Q: The target is the bacterial coenzyme PQQ synthesis protein D (PqqD): MKLKEGILRHHDRNDEYIGVTTGDLAETFNGMIRYNTTTHFILEKLQADTTKEELITSLCQEYDVTPTEASADLTPLLQELTTLGLLEK

The starting nanobody, numbered sequentially like the target, is: QVQLVESVGGLVQPGDSLRLSCAASGPALSRYSLAWFRQVPGKEREFVSHIDSGGSTDYADSVEGRFTISRDSAKRTVYLQMNTLAPEDTAAYYCAAMYYRLRTHLEVFLIESWGQGTLVTVSS

Modelled complex:
Amino acid sequence: MKLKEGILRHHDRNDEYIGVTTGDLAETFNGMIRYNTTTHFILEKLQADTTKEELITSLCQEYDVTPTEASADLTPLLQELTTLGLLEK
Amino acid sequence: QVQLVESVGGLVQPGDSLRLSCAASGPALSRYSLAWFRQVPGKEREFVSHIDSGGSTDYADSVEGRFTISRDSAKRTVYLQMNTLAPEDTAAYYCAAMYYRLRTHLEVFLIESWGQGTLVTVSS
Repeated sequence: MKLKEGILRHHDRNDEYIGVTTGDLAETFNGMIRYNTTTHFILEKLQADTTKEELITSLCQEYDVTPTEASADLTPLLQELTTLGLLEK
Repeated sequence: QVQLVESVGGLVQPGDSLRLSCAASGPALSRYSLAWFRQVPGKEREFVSHIDSGGSTDYADSVEGRFTISRDSAKRTVYLQMNTLAPEDTAAYYCAAMYYRLRTHLEVFLIESWGQGTLVTVSS
């Protein structure tokens, strides 16, 4: 799985991040997303093709969480990205 | 449903300031955030700045520190204060209304309506 190209992301103040769709992707999702540092970490990993298992491993290495906690947090995020049309599988 | 009317833009010199306004109206406006986008002819429309209904602001990297978005809830008006203008800021500026949805991990803002646009020209 991989994040689609065409999302311009930048760090705003107070550890907030925004993603704004550009180009052809804006025809699928015309808008923006705002998210926290943890979600930013996952989205940066999704710049390259990866797996849910690799993302869980990365979360456990970076944060003080169990694989079960990481999976429970990650699953809704991946579903949200899929629903918005932002994720390649 | 949401209607947007921008102020008249202008022709300015590099280093000048200019303030744009956009009057917003419509049902359920309190759930909408407001944004400024800009477009150079022949290029894609690009994000400039955003303010949500709670007053939190976001900026594109190219304008952060120079532009300030603000909102007058009583008059339902959004402003864009543009300082230290450069020729690169020459564009048609558009006000946009975005519908807000909170998800578990993402705050989602979907563009619903645009203003008619106003031209800002910064001479070289």

Where do they meet?

A: The nanobody's CDR3 runs along target residues Asn30 to Arg34 and reaches a helix bearing Pro76, Leu77 and Glu80. CDR2 and the framework cover the neighbouring strands. Every structure and outcome here is computed, not measured.

Q: What does Ser56Lys do in CDR2?

A: The mutant ranks better and becomes the running best. Serine only grazes the target's Glu16 and Arg34. Lysine forms a salt bridge with Glu16 and lies against Arg34, which apparently outweighs having two positive charges close together.

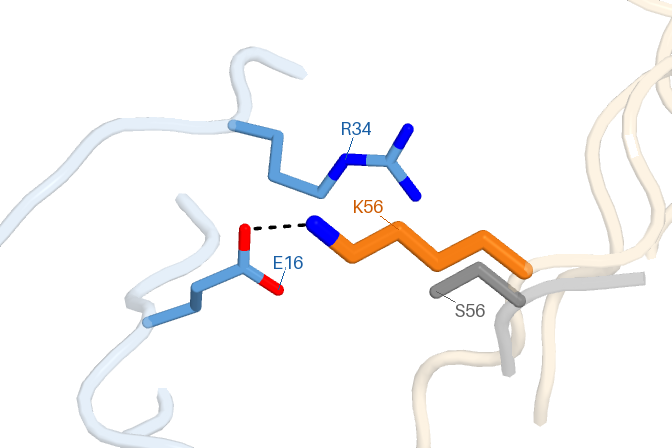
Ser56Lys beside Glu16 and Arg34, with the old side chain gray, the new one orange and target residues blue. These views use one predicted model apiece and draw its polar contacts as dashes; a bond that most other predictions lack is treated as absent in the text.

Q: And Arg103Gly + Thr104Pro in CDR3?

A: The modelled interface improves, and both swaps are carried forward. In the Lys56 design, Arg103 has no lasting contact and Thr104 just brushes the target's Glu80. Now glycine brushes Glu80, while proline rests on it and on target Pro76. Proline may also stiffen the loop, but neither swap can be credited alone.

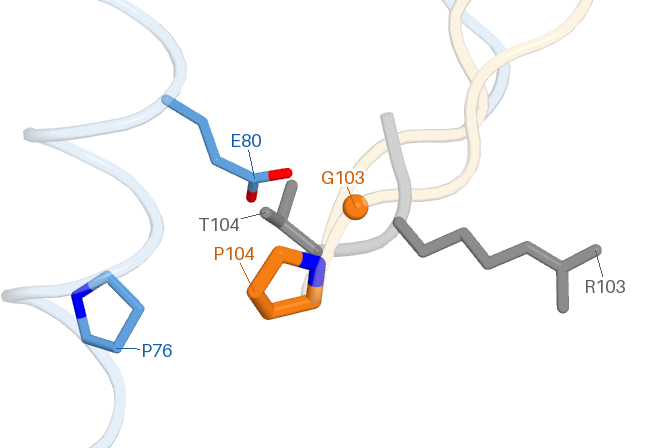
Arg103Gly + Thr104Pro with target Pro76 and Glu80.

Q: What about Asp58Asn in CDR2?

A: It is predicted to be tolerated, without displacing the running best. Aspartate forms a salt bridge with the target's Arg34 but sits near its acidic Asp12. Asparagine hydrogen-bonds to both and to Glu16, keeping the contact with Ile18. Losing an attraction and a repulsion together may even out.

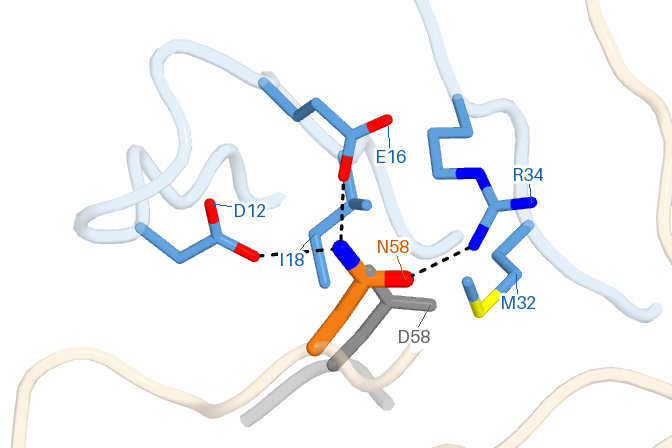
Asp58Asn among target Asp12, Glu16, Ile18 and Arg34.

Q: How does Tyr100His + Leu110Arg fare in CDR3?

A: It ranks about level and is not kept. Tyr100 has no consistent contact, and histidine scarcely reaches the target's Arg34. Arg110 lies on target Phe29 as leucine does, perhaps using the nonpolar stem of its side chain.

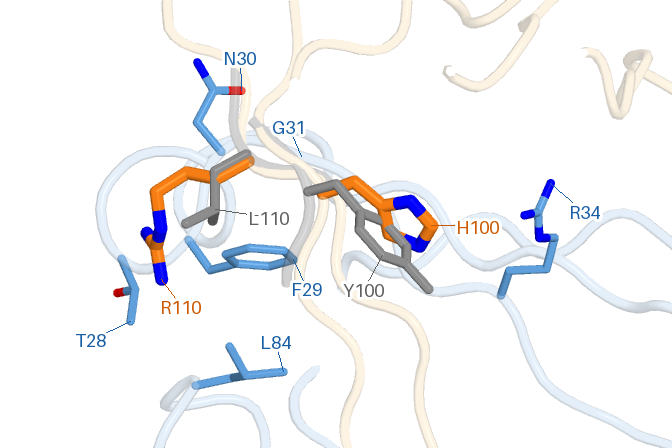
Tyr100His + Leu110Arg near target Phe29 and Arg34.

Q: And Leu106Ile + Glu107Gln, in the same loop?

A: Predicted affinity is lower. Leu106 nestles among the target's Ile33, Tyr35, Leu77 and Glu80; isoleucine gains Leu81 but loses Tyr35. Gln107 keeps the backbone pairing with target Arg34 but trades a salt bridge for a hydrogen bond. The binder's Pro104 also leaves Pro76. Either swap could be responsible.

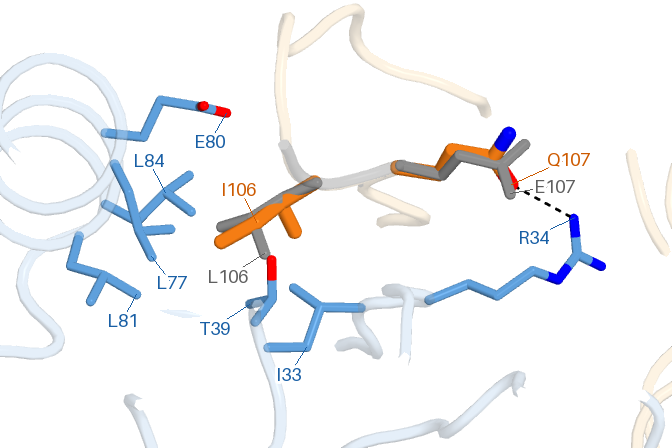
Leu106Ile + Glu107Gln with target Ile33, Arg34, Leu77 and Leu81.

Q: What happens with Ile111Trp in CDR3?

A: The modelled interface deteriorates sharply. Isoleucine fits against the target's Asn30 and Gly31. Tryptophan keeps the backbone hydrogen bond to Asn30 but shifts from Gly31 to Met32, which the binder's Phe47 stops touching. The large ring probably crowds this spot.

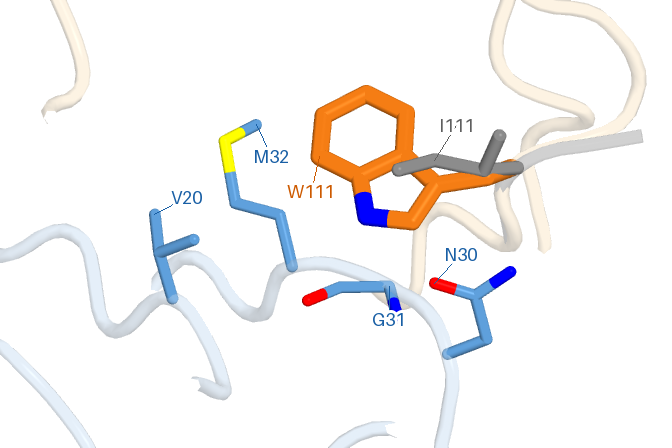
Ile111Trp beside target Asn30, Gly31 and Met32.

Q: What about Arg31Lys in CDR1?

A: The ranking is essentially unchanged, and the running best stands. Neither side chain holds a contact with the target, and the charge is the same.

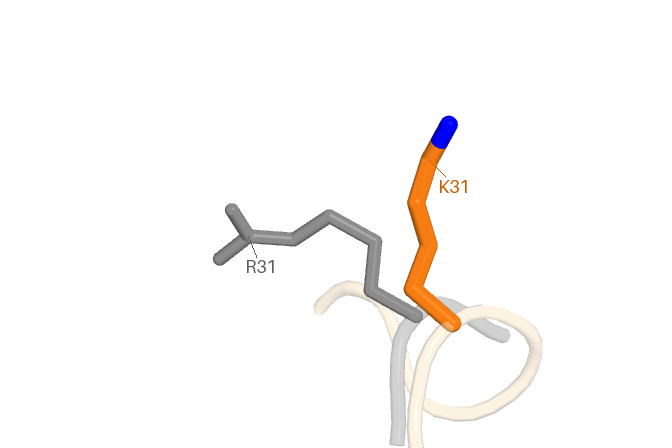
Arg31Lys, with no target residue near enough to draw.

Q: And Phe109Leu + Ile111Pro in CDR3?

A: This mutant is predicted to bind far more weakly. Leu109 keeps the target's Met32 but loses phenylalanine's contact with Arg34. Proline has no backbone NH to donate, and position 111 loses both its hydrogen bond to target Asn30 and its contact with Gly31. Both swaps may contribute.

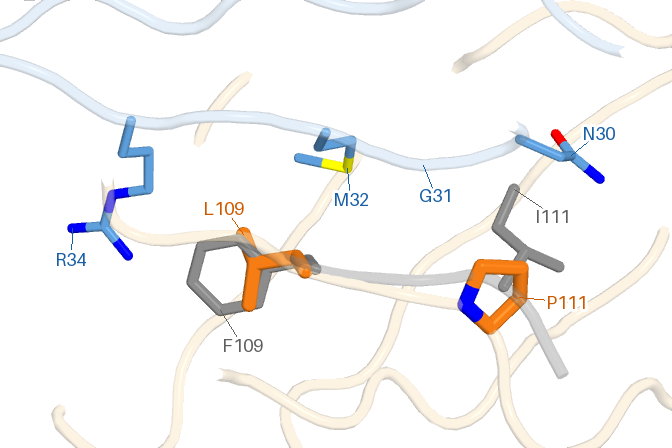
Phe109Leu + Ile111Pro along target Asn30, Gly31, Met32 and Arg34.

Q: How about Lys56Arg + Phe109Trp?

A: It ranks worse. Arg56 keeps the salt bridge to the target's Glu16 and adds one to Asp12, while Trp109 covers Met32 and Arg34 as phenylalanine does. However, the binder's Phe47 loses Met32, and its Asp61 loses a hydrogen bond to His10. The bulkier residues may unsettle their neighbours.

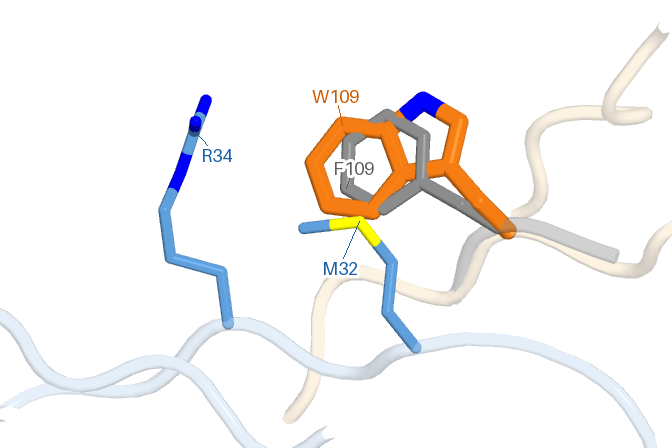
The Phe109Trp swap with target Met32 and Arg34.

Q: What does His50Ser + Leu106Met do?

A: The pair is predicted to be damaging. In CDR2, His50 leans on the target's Met32, which the shorter serine hardly reaches. Met106 keeps target Ile33 and Glu80 and gains Leu81, but gives up Tyr35 and Leu77. Either loss could matter.

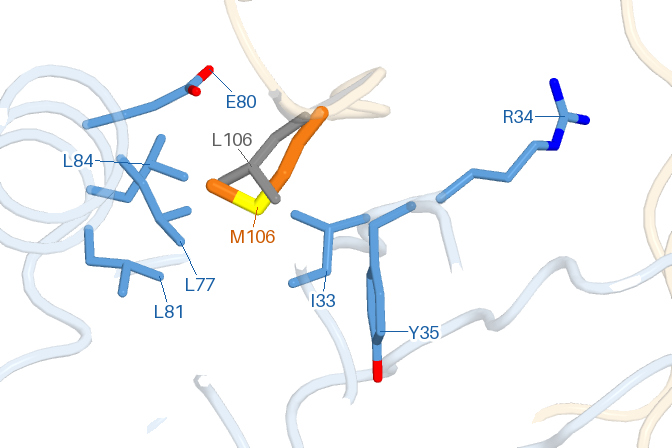
The Leu106Met swap among target Ile33, Tyr35, Leu77, Glu80 and Leu81.

Q: And Leu110Pro?

A: Predicted affinity falls. Proline still touches the target's Phe29, but contacts shift elsewhere. The binder's Arg101 gains a salt bridge to Glu80, while its His105 leaves Pro76 and its Asp61 leaves His10. Proline may distort the stretch of CDR3 that follows the target strand.

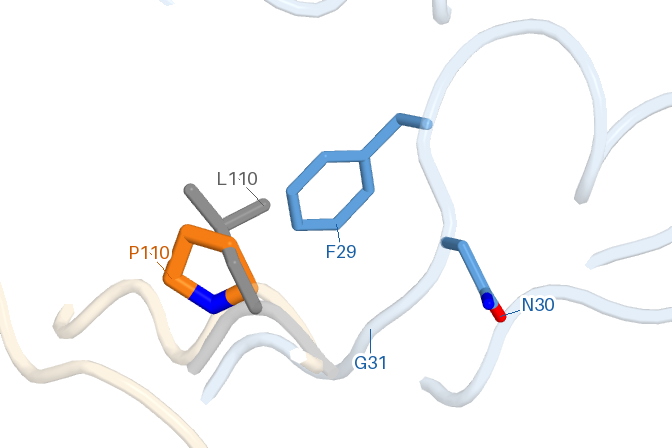
Leu110Pro beside target Phe29, Asn30 and Gly31.

Q: What about His50Met + Tyr59Trp in CDR2?

A: The pair is predicted to be tolerated, but is not adopted. Methionine preserves histidine's contact with the target's Met32. Tyr59 only skims target His10 and Ile18, whereas tryptophan lies against Arg13. That gain may be offset by the binder's Asp61 losing its hydrogen bond to His10.

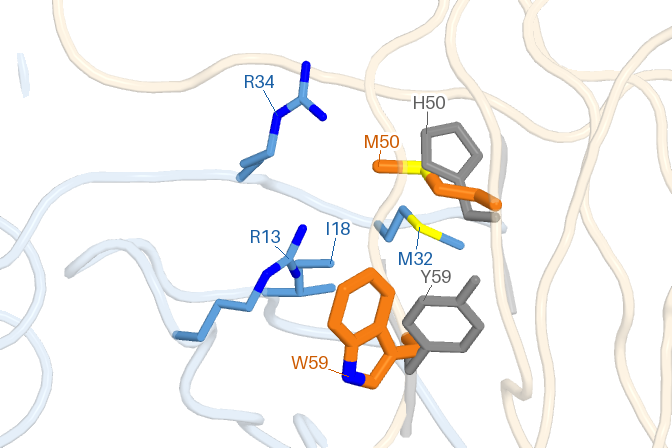
His50Met + Tyr59Trp with target Arg13, Ile18 and Met32.

Q: How does Phe109Ser + Leu110Val fare?

A: It ranks much worse. Val110 still meets the target's Phe29, but Ser109 keeps only its backbone bond to Met32, losing the ring's packing on Met32 and Arg34. The binder's Glu44, Phe47 and Asp52 lose contacts too. The missing ring is the likelier cause, though the swaps come together.

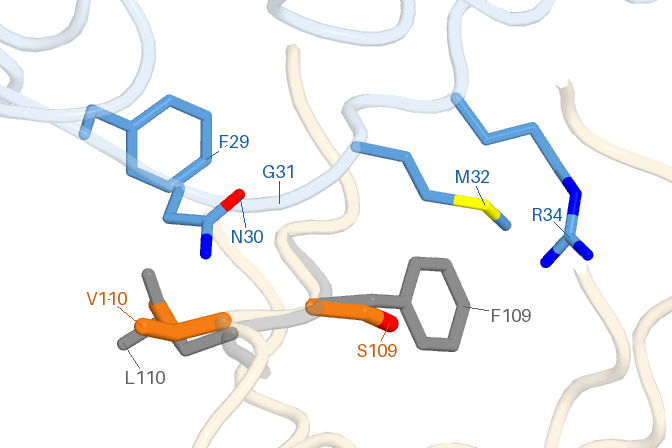
Phe109Ser + Leu110Val with target Phe29, Met32 and Arg34.

Q: And Asp52Trp + Leu106Asn?

A: The predicted damage is severe. No reliable binding arrangement emerges, so new contacts cannot be described. The swaps remove CDR2's Asp52 salt bridge to the target's Arg34 and put a polar residue where Leu106 meets Ile33, Tyr35 and Leu77. Either could plausibly disrupt the interface.

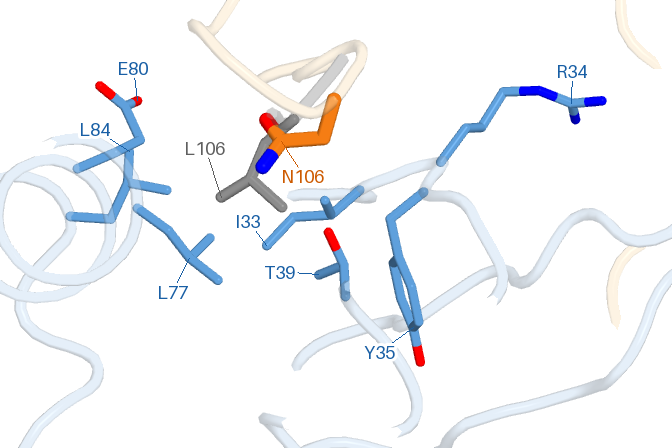
The Leu106Asn swap with target Ile33, Tyr35 and Leu77.

Q: What does Phe109Leu do alone?

A: Predicted binding is much weaker, so this swap is harmful even without Ile111Pro. Here leucine keeps the backbone bond to the target's Met32 and touches both Met32 and Arg34, although the binder's Lys56 stops resting on Arg34. The contacts hardly explain so large a drop; the flat ring may simply fit better.

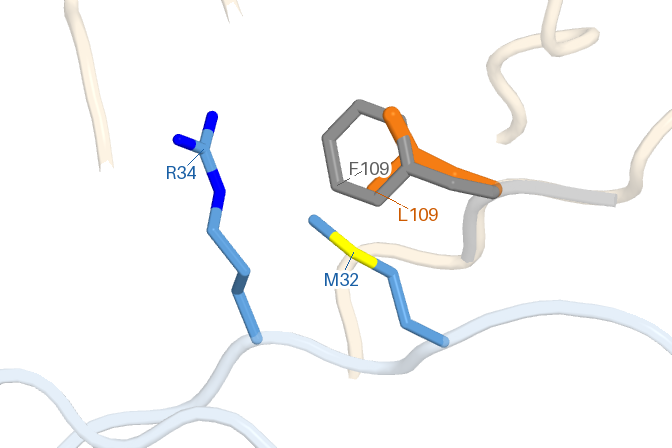
Phe109Leu against target Met32 and Arg34.

Q: And Asp58Leu?

A: The modelled interface deteriorates. Leucine touches the target's Asp12 and Ile18 but cannot form the salt bridge to Arg34, and the binder's Lys56 loses its packing on that arginine. Since asparagine is tolerated, position 58 seems to need polar bonding more than charge.

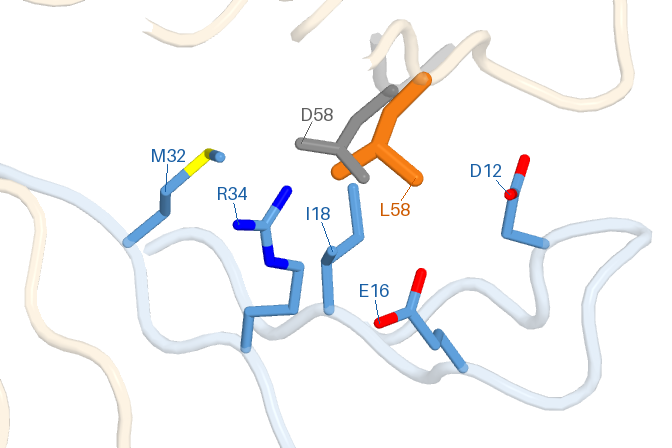
Asp58Leu among target Asp12, Ile18 and Arg34.

Q: Which design is best overall?

A: Ser56Lys + Arg103Gly + Thr104Pro, which ranks better than the start and has a confidently predicted interface: QVQLVESVGGLVQPGDSLRLSCAASGPALSRYSLAWFRQVPGKEREFVSHIDSGGKTDYADSVEGRFTISRDSAKRTVYLQMNTLAPEDTAAYYCAAMYYRLGPHLEVFLIESWGQGTLVTVSS

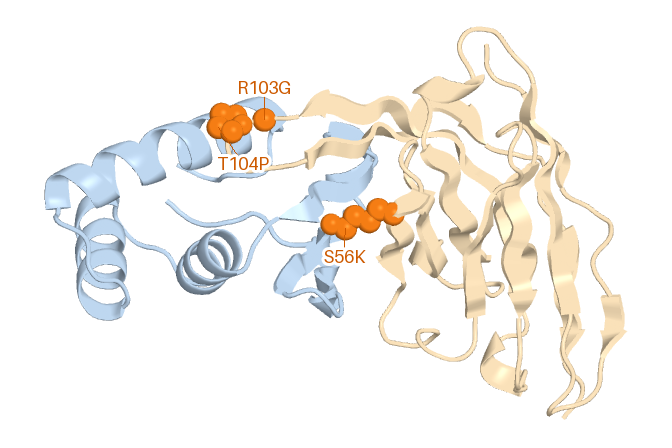
The final complex, with the target pale blue, the binder pale orange and the changed side chains as orange spheres.

Q: What does this target want from a binder?

A: The predictions favor a CDR3 whose residues 107, 109 and 111 pair backbone to backbone with the target's Arg34, Met32 and Asn30. They favor phenylalanine at 109, isoleucine at 111 and, judging only from paired swaps, leucine at 106 against target Ile33, Tyr35 and Leu77. Gly103 with Pro104 suits the target's helix.

Around the target's Arg34, the best model keeps the binder's Asp52 and Glu107, with a polar residue at 58 and Lys56 reaching target Glu16. Binder position 50 seems to want enough length to reach Met32, while 31, 59 and 100 look permissive.

The predictions argue against a smaller side chain at 109, tryptophan at 111, proline at 110 and leucine at 58.